Designing a minibinder against Staphylococcus HisH

The target is HisH from Staphylococcus, a subunit of imidazole glycerol phosphate synthase, an enzyme of histidine biosynthesis. The sequence used here may cover only part of the protein.

Target sequence: GYEVVVSNNQNIIDQAETIILPGVGHFKDAMSEIKRLNLDAILAKNTDKKMIGICLGMQLMYEYSDEGDASGLGFIPGNISRIQTEYPVPHLGWNNLVSKHPMLNQDVYFVHSYQAPMSENVIAYAQYGTDIPAIVQFNNYIV

The starting binder has 72 residues: SEERFAAVVAQGVALLPLMEDPSVGPPEPAIERDENGRVSRLTLDYPDRGERIPIRQEDPGEMRLVAVRRTN

The site takes in the target's opening strand, around Tyr2 to Ser7, a nearby strand containing Thr18 and Ile20, and a largely hydrophobic surface that includes Pro22, Ile52 and Leu104. The binder meets it with its first helix, its third and fourth strands, and the loop between those strands.

Every structure and every effect on binding described here is a computational prediction, not a measurement. Each variant is compared with the parent, the best design up to that point.

What happens when the starting design receives I53M/R70G? The variant underperforms in silico. Binder Met53 lies against target Tyr2 and Val4, just as isoleucine did. Binder Gly70 makes a backbone hydrogen bond to target Glu17 but gives up the arginine's packing on Tyr2. That loss, or glycine's flexibility within a strand, may be responsible, though the replacements are not tested separately.

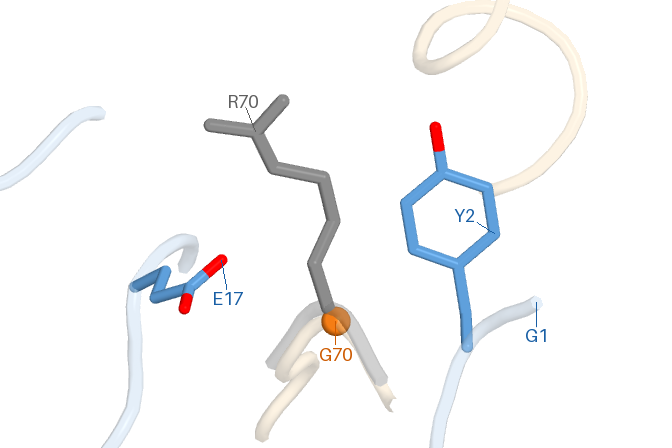
R70G beside target Gly1, Tyr2 and Glu17, with the old side chain in gray, the new one in orange and target residues in blue. Throughout, dashed lines are the polar contacts of just the one model drawn; a bond that most other predictions lack is treated as absent in the text.

How does L16M/E58H compare? It is predicted to be tolerated, with no real gain. In the binder's helix, Met16 keeps its hold on target Tyr2 and also reaches Thr18. In the loop, binder His58 preserves the hydrogen bonds to target Val6 and Ser7, trading contact with Val5 for Asn9 and Ile12. Neighboring Asp59 loses some packing, so gains and losses may cancel. The parent stays.

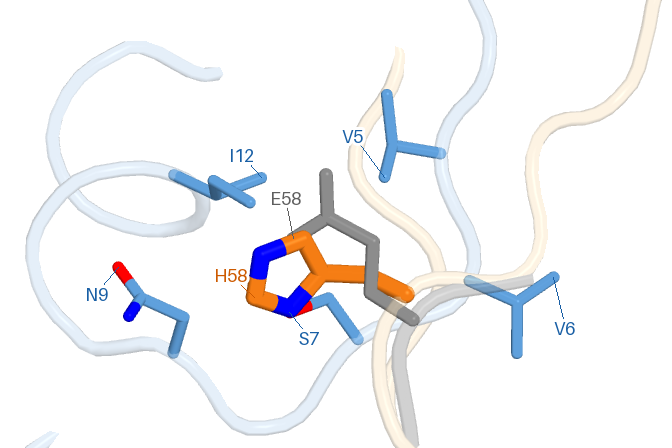
E58H with target Val5, Val6, Ser7, Asn9 and Ile12.

What about R56K/D59E, which preserves both charges? Affinity is expected to stay about the same, and the parent is kept. Binder Lys56 loses the arginine's salt bridge to target Glu3 but retains the backbone pairing with Val4 and Val6. Binder Glu59 exchanges a hydrogen bond to target Ser7 for a backbone one to Val6. This salt bridge appears dispensable, at least while the strands stay paired.

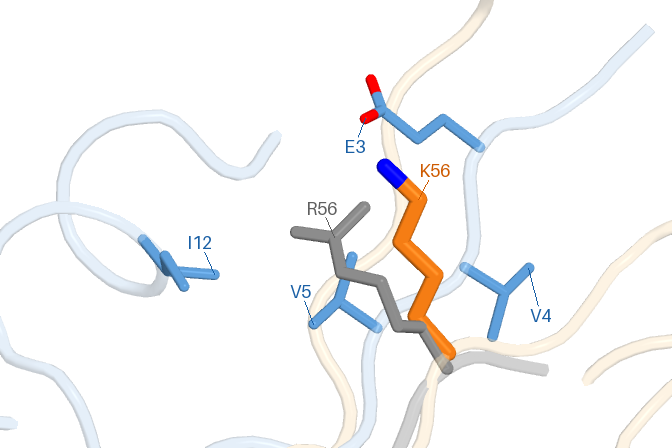
R56K with target Glu3, Val4, Val5 and Ile12.

Does R69H, in the fourth strand, make a difference? It performs like the parent in silico and is not adopted. Binder Arg69 also forms a salt bridge with target Glu3. Histidine drops that bridge, keeps the backbone pairing, and settles against target Gln15 and Ala16, hydrogen bonding to the backbone of Gln15. These new contacts may compensate for the lost charge.

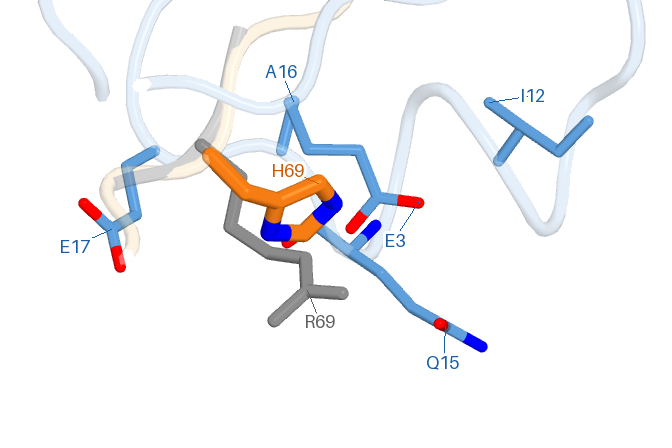
R69H with target Glu3, Ile12, Gln15, Ala16 and Glu17.

What comes of putting two glutamines in the helix, V8Q/M19Q? This is predicted to be advantageous, and the variant becomes the parent. Binder Gln8 still rests on target Pro22 and Ile54, as valine did, while its amide adds a hydrogen bond to the backbone of Gly23. Binder Gln19 loses methionine's contact with target Ile142 and finds no lasting partner in this model. A side chain that both packs and hydrogen bonds is an attractive explanation, but Gln8 cannot be credited alone.

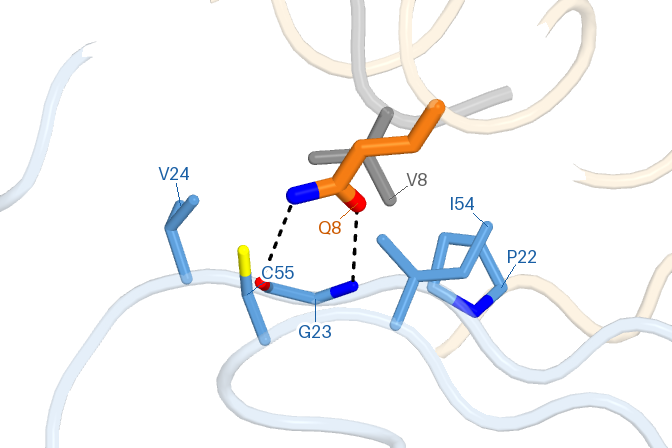
V8Q with target Pro22, Gly23, Val24, Ile54 and Cys55.

And if the helix then takes L15I/Q19M? The pair is expected to reduce affinity and is set aside. Binder Leu15 sits among target Ile52, His101, Leu104 and Ile123; isoleucine, which branches closer to the backbone, no longer reaches His101. The restored binder Met19 only grazes target Lys50 and Gln137. A poorer fit at position 15, the loss of the glutamine, or both could explain the decline.

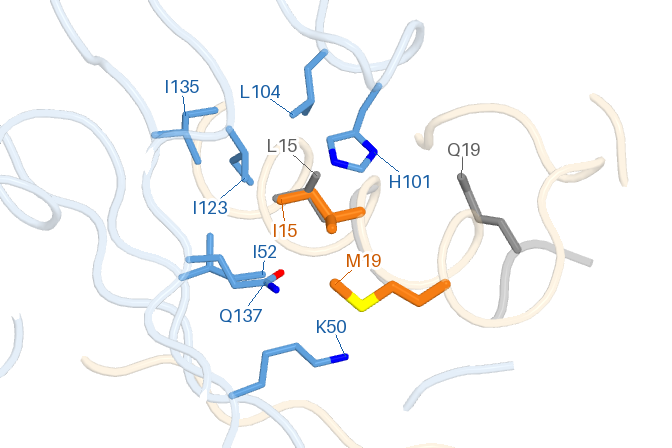
L15I/Q19M with target Lys50, Ile52, His101, Leu104, Ile123, Ile135 and Gln137.

How does the design respond to I53A/E58M? It underperforms badly in silico, and the binder cannot be placed reliably. In the parent, binder Ile53 leans on target Tyr2, while Glu58 lies against Val5 and pairs with the backbone of Val6. Alanine removes hydrophobic bulk from a strand, and methionine removes a charge from the loop. Either might unsettle this region, but there are no trustworthy new contacts to judge by.

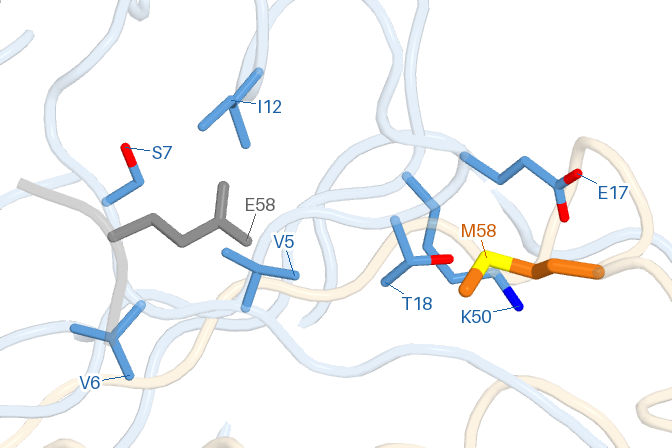
E58M laid onto the parent's pose, with target Val5, Val6, Ser7, Ile12, Glu17, Thr18 and Lys50.

What do two glutamates, L15E/R56E, do? They are predicted to be severely damaging, leaving no dependable model of the complex. Binder Glu15 would put a charge into the mostly hydrophobic pocket around target Ile52, Leu104 and Ile123, where shedding water is costly. Binder Glu56 would bring a negative charge to the strand that runs past target Glu3. Both are plausible liabilities, and the parent remains.

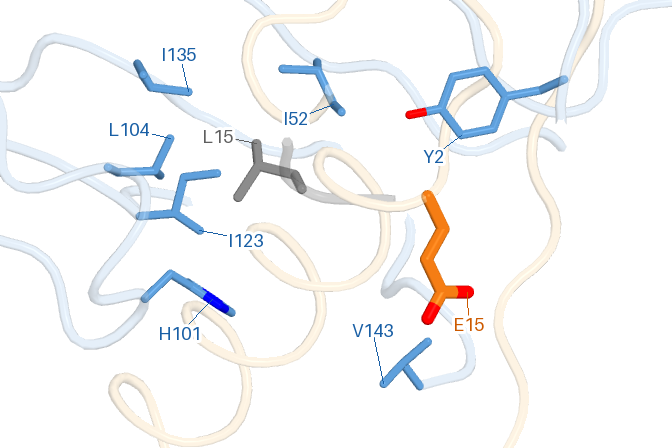
L15E laid onto the parent's pose, with target Tyr2, Ile52, His101, Leu104, Ile123, Ile135 and Val143.

What is the effect of an aromatic ring in the fourth strand, L65F? The replacement is predicted to be tolerated but does not displace the parent. Like leucine, binder Phe65 nestles against target Ile13, Leu39 and Leu43 and pairs with the backbone of Ser7. This hydrophobic pocket seems to accept extra bulk without rewarding it.

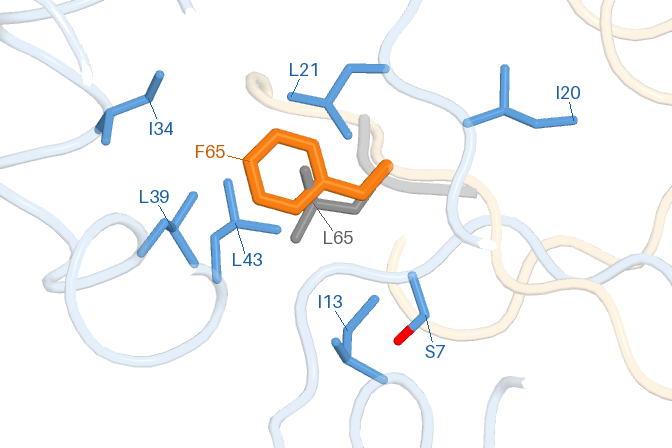
L65F with target Ser7, Ile13, Ile20, Leu21, Ile34, Leu39 and Leu43.

Where does E62Y/V68T lead? A large reduction in affinity is expected, with no convincing bound arrangement, so it is dropped. Tyrosine removes the negative charge of binder Glu62 near target Glu33, which might seem helpful. Threonine introduces a hydroxyl where binder Val68 touches target Tyr2, Val4 and Ile20, and a polar group may be poorly satisfied there. The loop replacement could also be at fault.

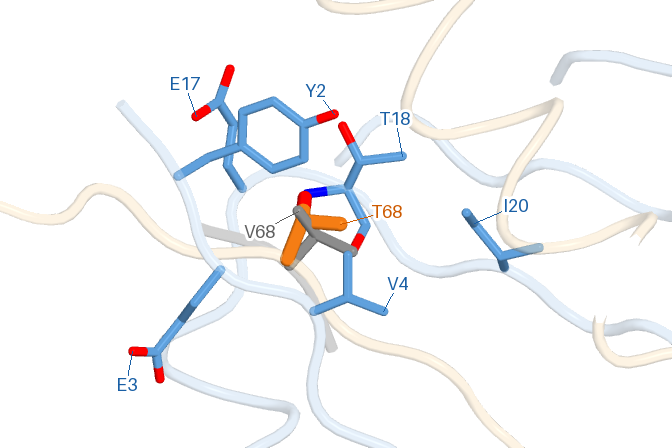
V68T with target Tyr2, Glu3, Val4, Glu17, Thr18 and Ile20.

What follows from V66R alone? It is predicted to be highly damaging, and the binder again has no reliable placement. In the parent, which is retained, binder Val66 pairs with the backbone of target Ile20 and fits against Ile20 and Pro22. A long, charged side chain probably cannot be accommodated on this nonpolar surface without disrupting the strand pairing.

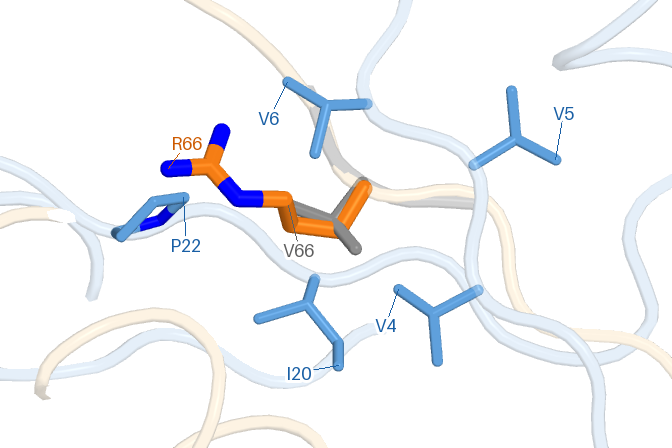
V66R with target Val4, Val5, Val6, Ile20 and Pro22.

How does L65I/V68A fare in the same strand? It outperforms the parent in silico and takes its place. Binder Ile65 keeps leucine's contacts with target Ile13, Leu39 and Leu43. Binder Ala68 sheds side-chain contacts but maintains the backbone bonds to target Glu17 and Thr18. The helix contacts shift too, with binder Gln8 reaching target Cys55 and binder Leu15 exchanging target His101 and Ile123 for Ile142. Isoleucine's preference for strands may help, but the contacts do not readily explain the gain.

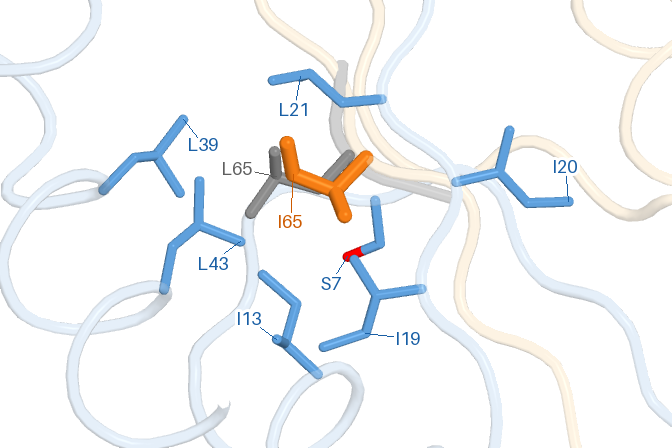
L65I with target Ser7, Ile13, Ile19, Ile20, Leu21, Leu39 and Leu43.

What does L15F/R56L do to this parent? It is expected to reduce affinity sharply and is not kept. Binder Phe15 touches more of the target than leucine did, adding His101, Ile123 and Gln137 while leaving Ile142. Binder Leu56 loses both the salt bridge to target Glu3 and the backbone pairing with Val4. Since lysine also lacked that bridge and was tolerated, the broken pairing or crowding by the ring is the likelier cause. More contact need not mean a better fit.

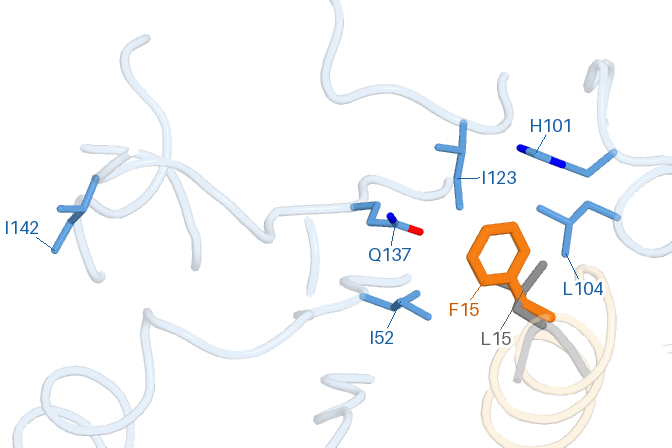
L15F with target Ile52, His101, Leu104, Ile123, Gln137 and Ile142.

What about Q57F, in the third strand? This replacement is predicted to be advantageous and is carried forward. Binder Phe57 touches target Val6, just as glutamine did, and elsewhere binder Leu15 moves from target Ile142 back to Ile123. With no new partner at position 57, the inference is that a hydrophobic ring covers the valine better than an amide does, or steadies the binder's strand.

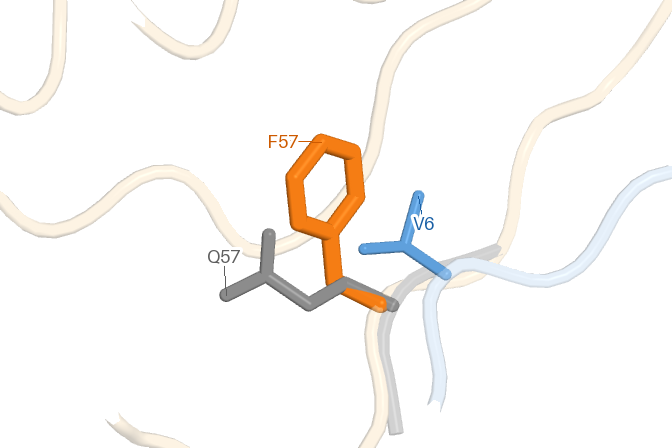
Q57F with target Val6.

How does R4E/A68P turn out? The variant underperforms in silico, so the parent stands. In the helix, binder Glu4 keeps contact with target Val24 but loses the arginine's reach to Tyr109. Binder Pro68 no longer touches target Val4, and it keeps the backbone bond to Glu17 but loses the one to Thr18. Proline has no amide hydrogen to donate, which fits that loss, although the charge reversal may also contribute.

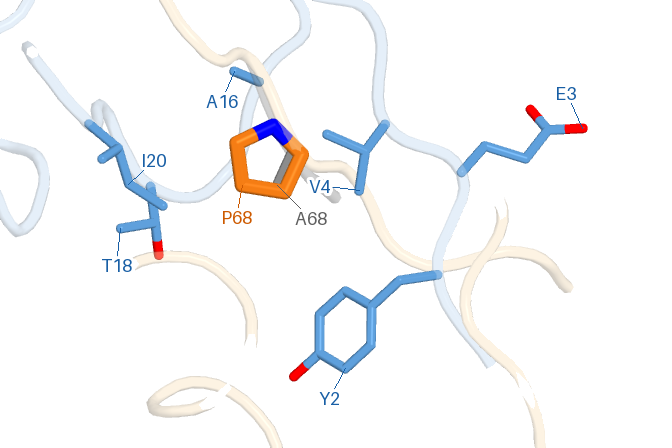
A68P with target Tyr2, Glu3, Val4, Ala16, Thr18 and Ile20.

What does A68I do on its own? Little change in affinity is expected, and alanine stays. Binder Ile68 preserves the backbone pairing and adds packing against target Tyr2, Thr18 and Ile20, while binder Leu16 loses a hydrogen bond to Tyr2. Since small and large nonpolar residues do equally well here, the earlier gain from L65I/V68A cannot simply be put down to making room at position 68.

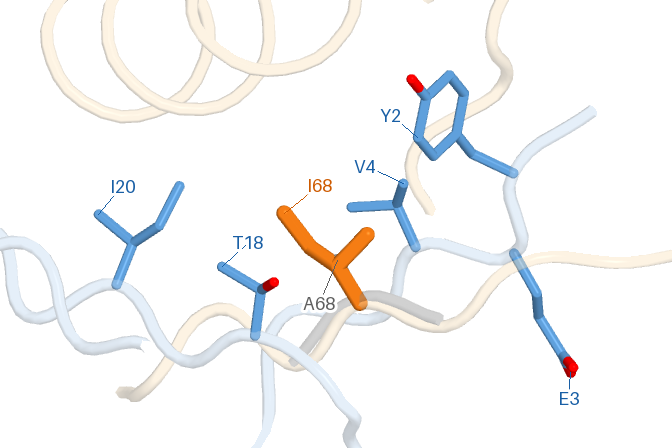
A68I with target Tyr2, Glu3, Val4, Thr18 and Ile20.

The best design overall carries V8Q/M19Q/Q57F/L65I/V68A. It far outperforms the starting design in silico, and its interface is modelled with confidence.

Final sequence: SEERFAAQVAQGVALLPLQEDPSVGPPEPAIERDENGRVSRLTLDYPDRGERIPIRFEDPGEMRIVAARRTN

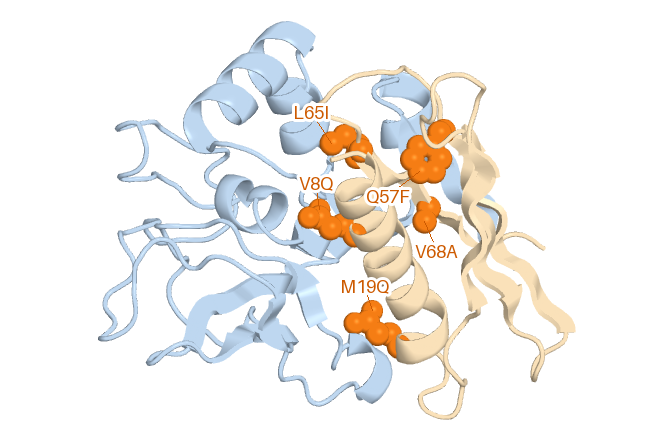
The final complex, with the target in pale blue, the binder in pale orange and the side chains that differ from the start as orange spheres.

What, then, does this target want? The predictions favor intact backbone pairing, with binder residues 56 to 58 running along target Val4 to Val6, and binder residues 65 to 71 meeting both the target's opening strand and Glu17 to Ile20. On these binder strands they favor hydrophobic side chains: phenylalanine at 57, isoleucine at 65 and valine at 66, with alanine or isoleucine at 68. Binder Ile53 and Arg70, beside target Tyr2, are best retained, while the salt bridges to target Glu3 appear individually expendable.

In the binder's helix, the predictions favor leucine at 15 and glutamines at 8 and 19. In the final model, Gln8 hydrogen bonds to target Gly23, and Gln19 to target Lys50 and Gln137. The clearest thing to avoid is arginine at binder position 66. Paired replacements also argue, less directly, against a charge or a different shape at 15, glutamate or leucine at 56, and threonine or proline at 68.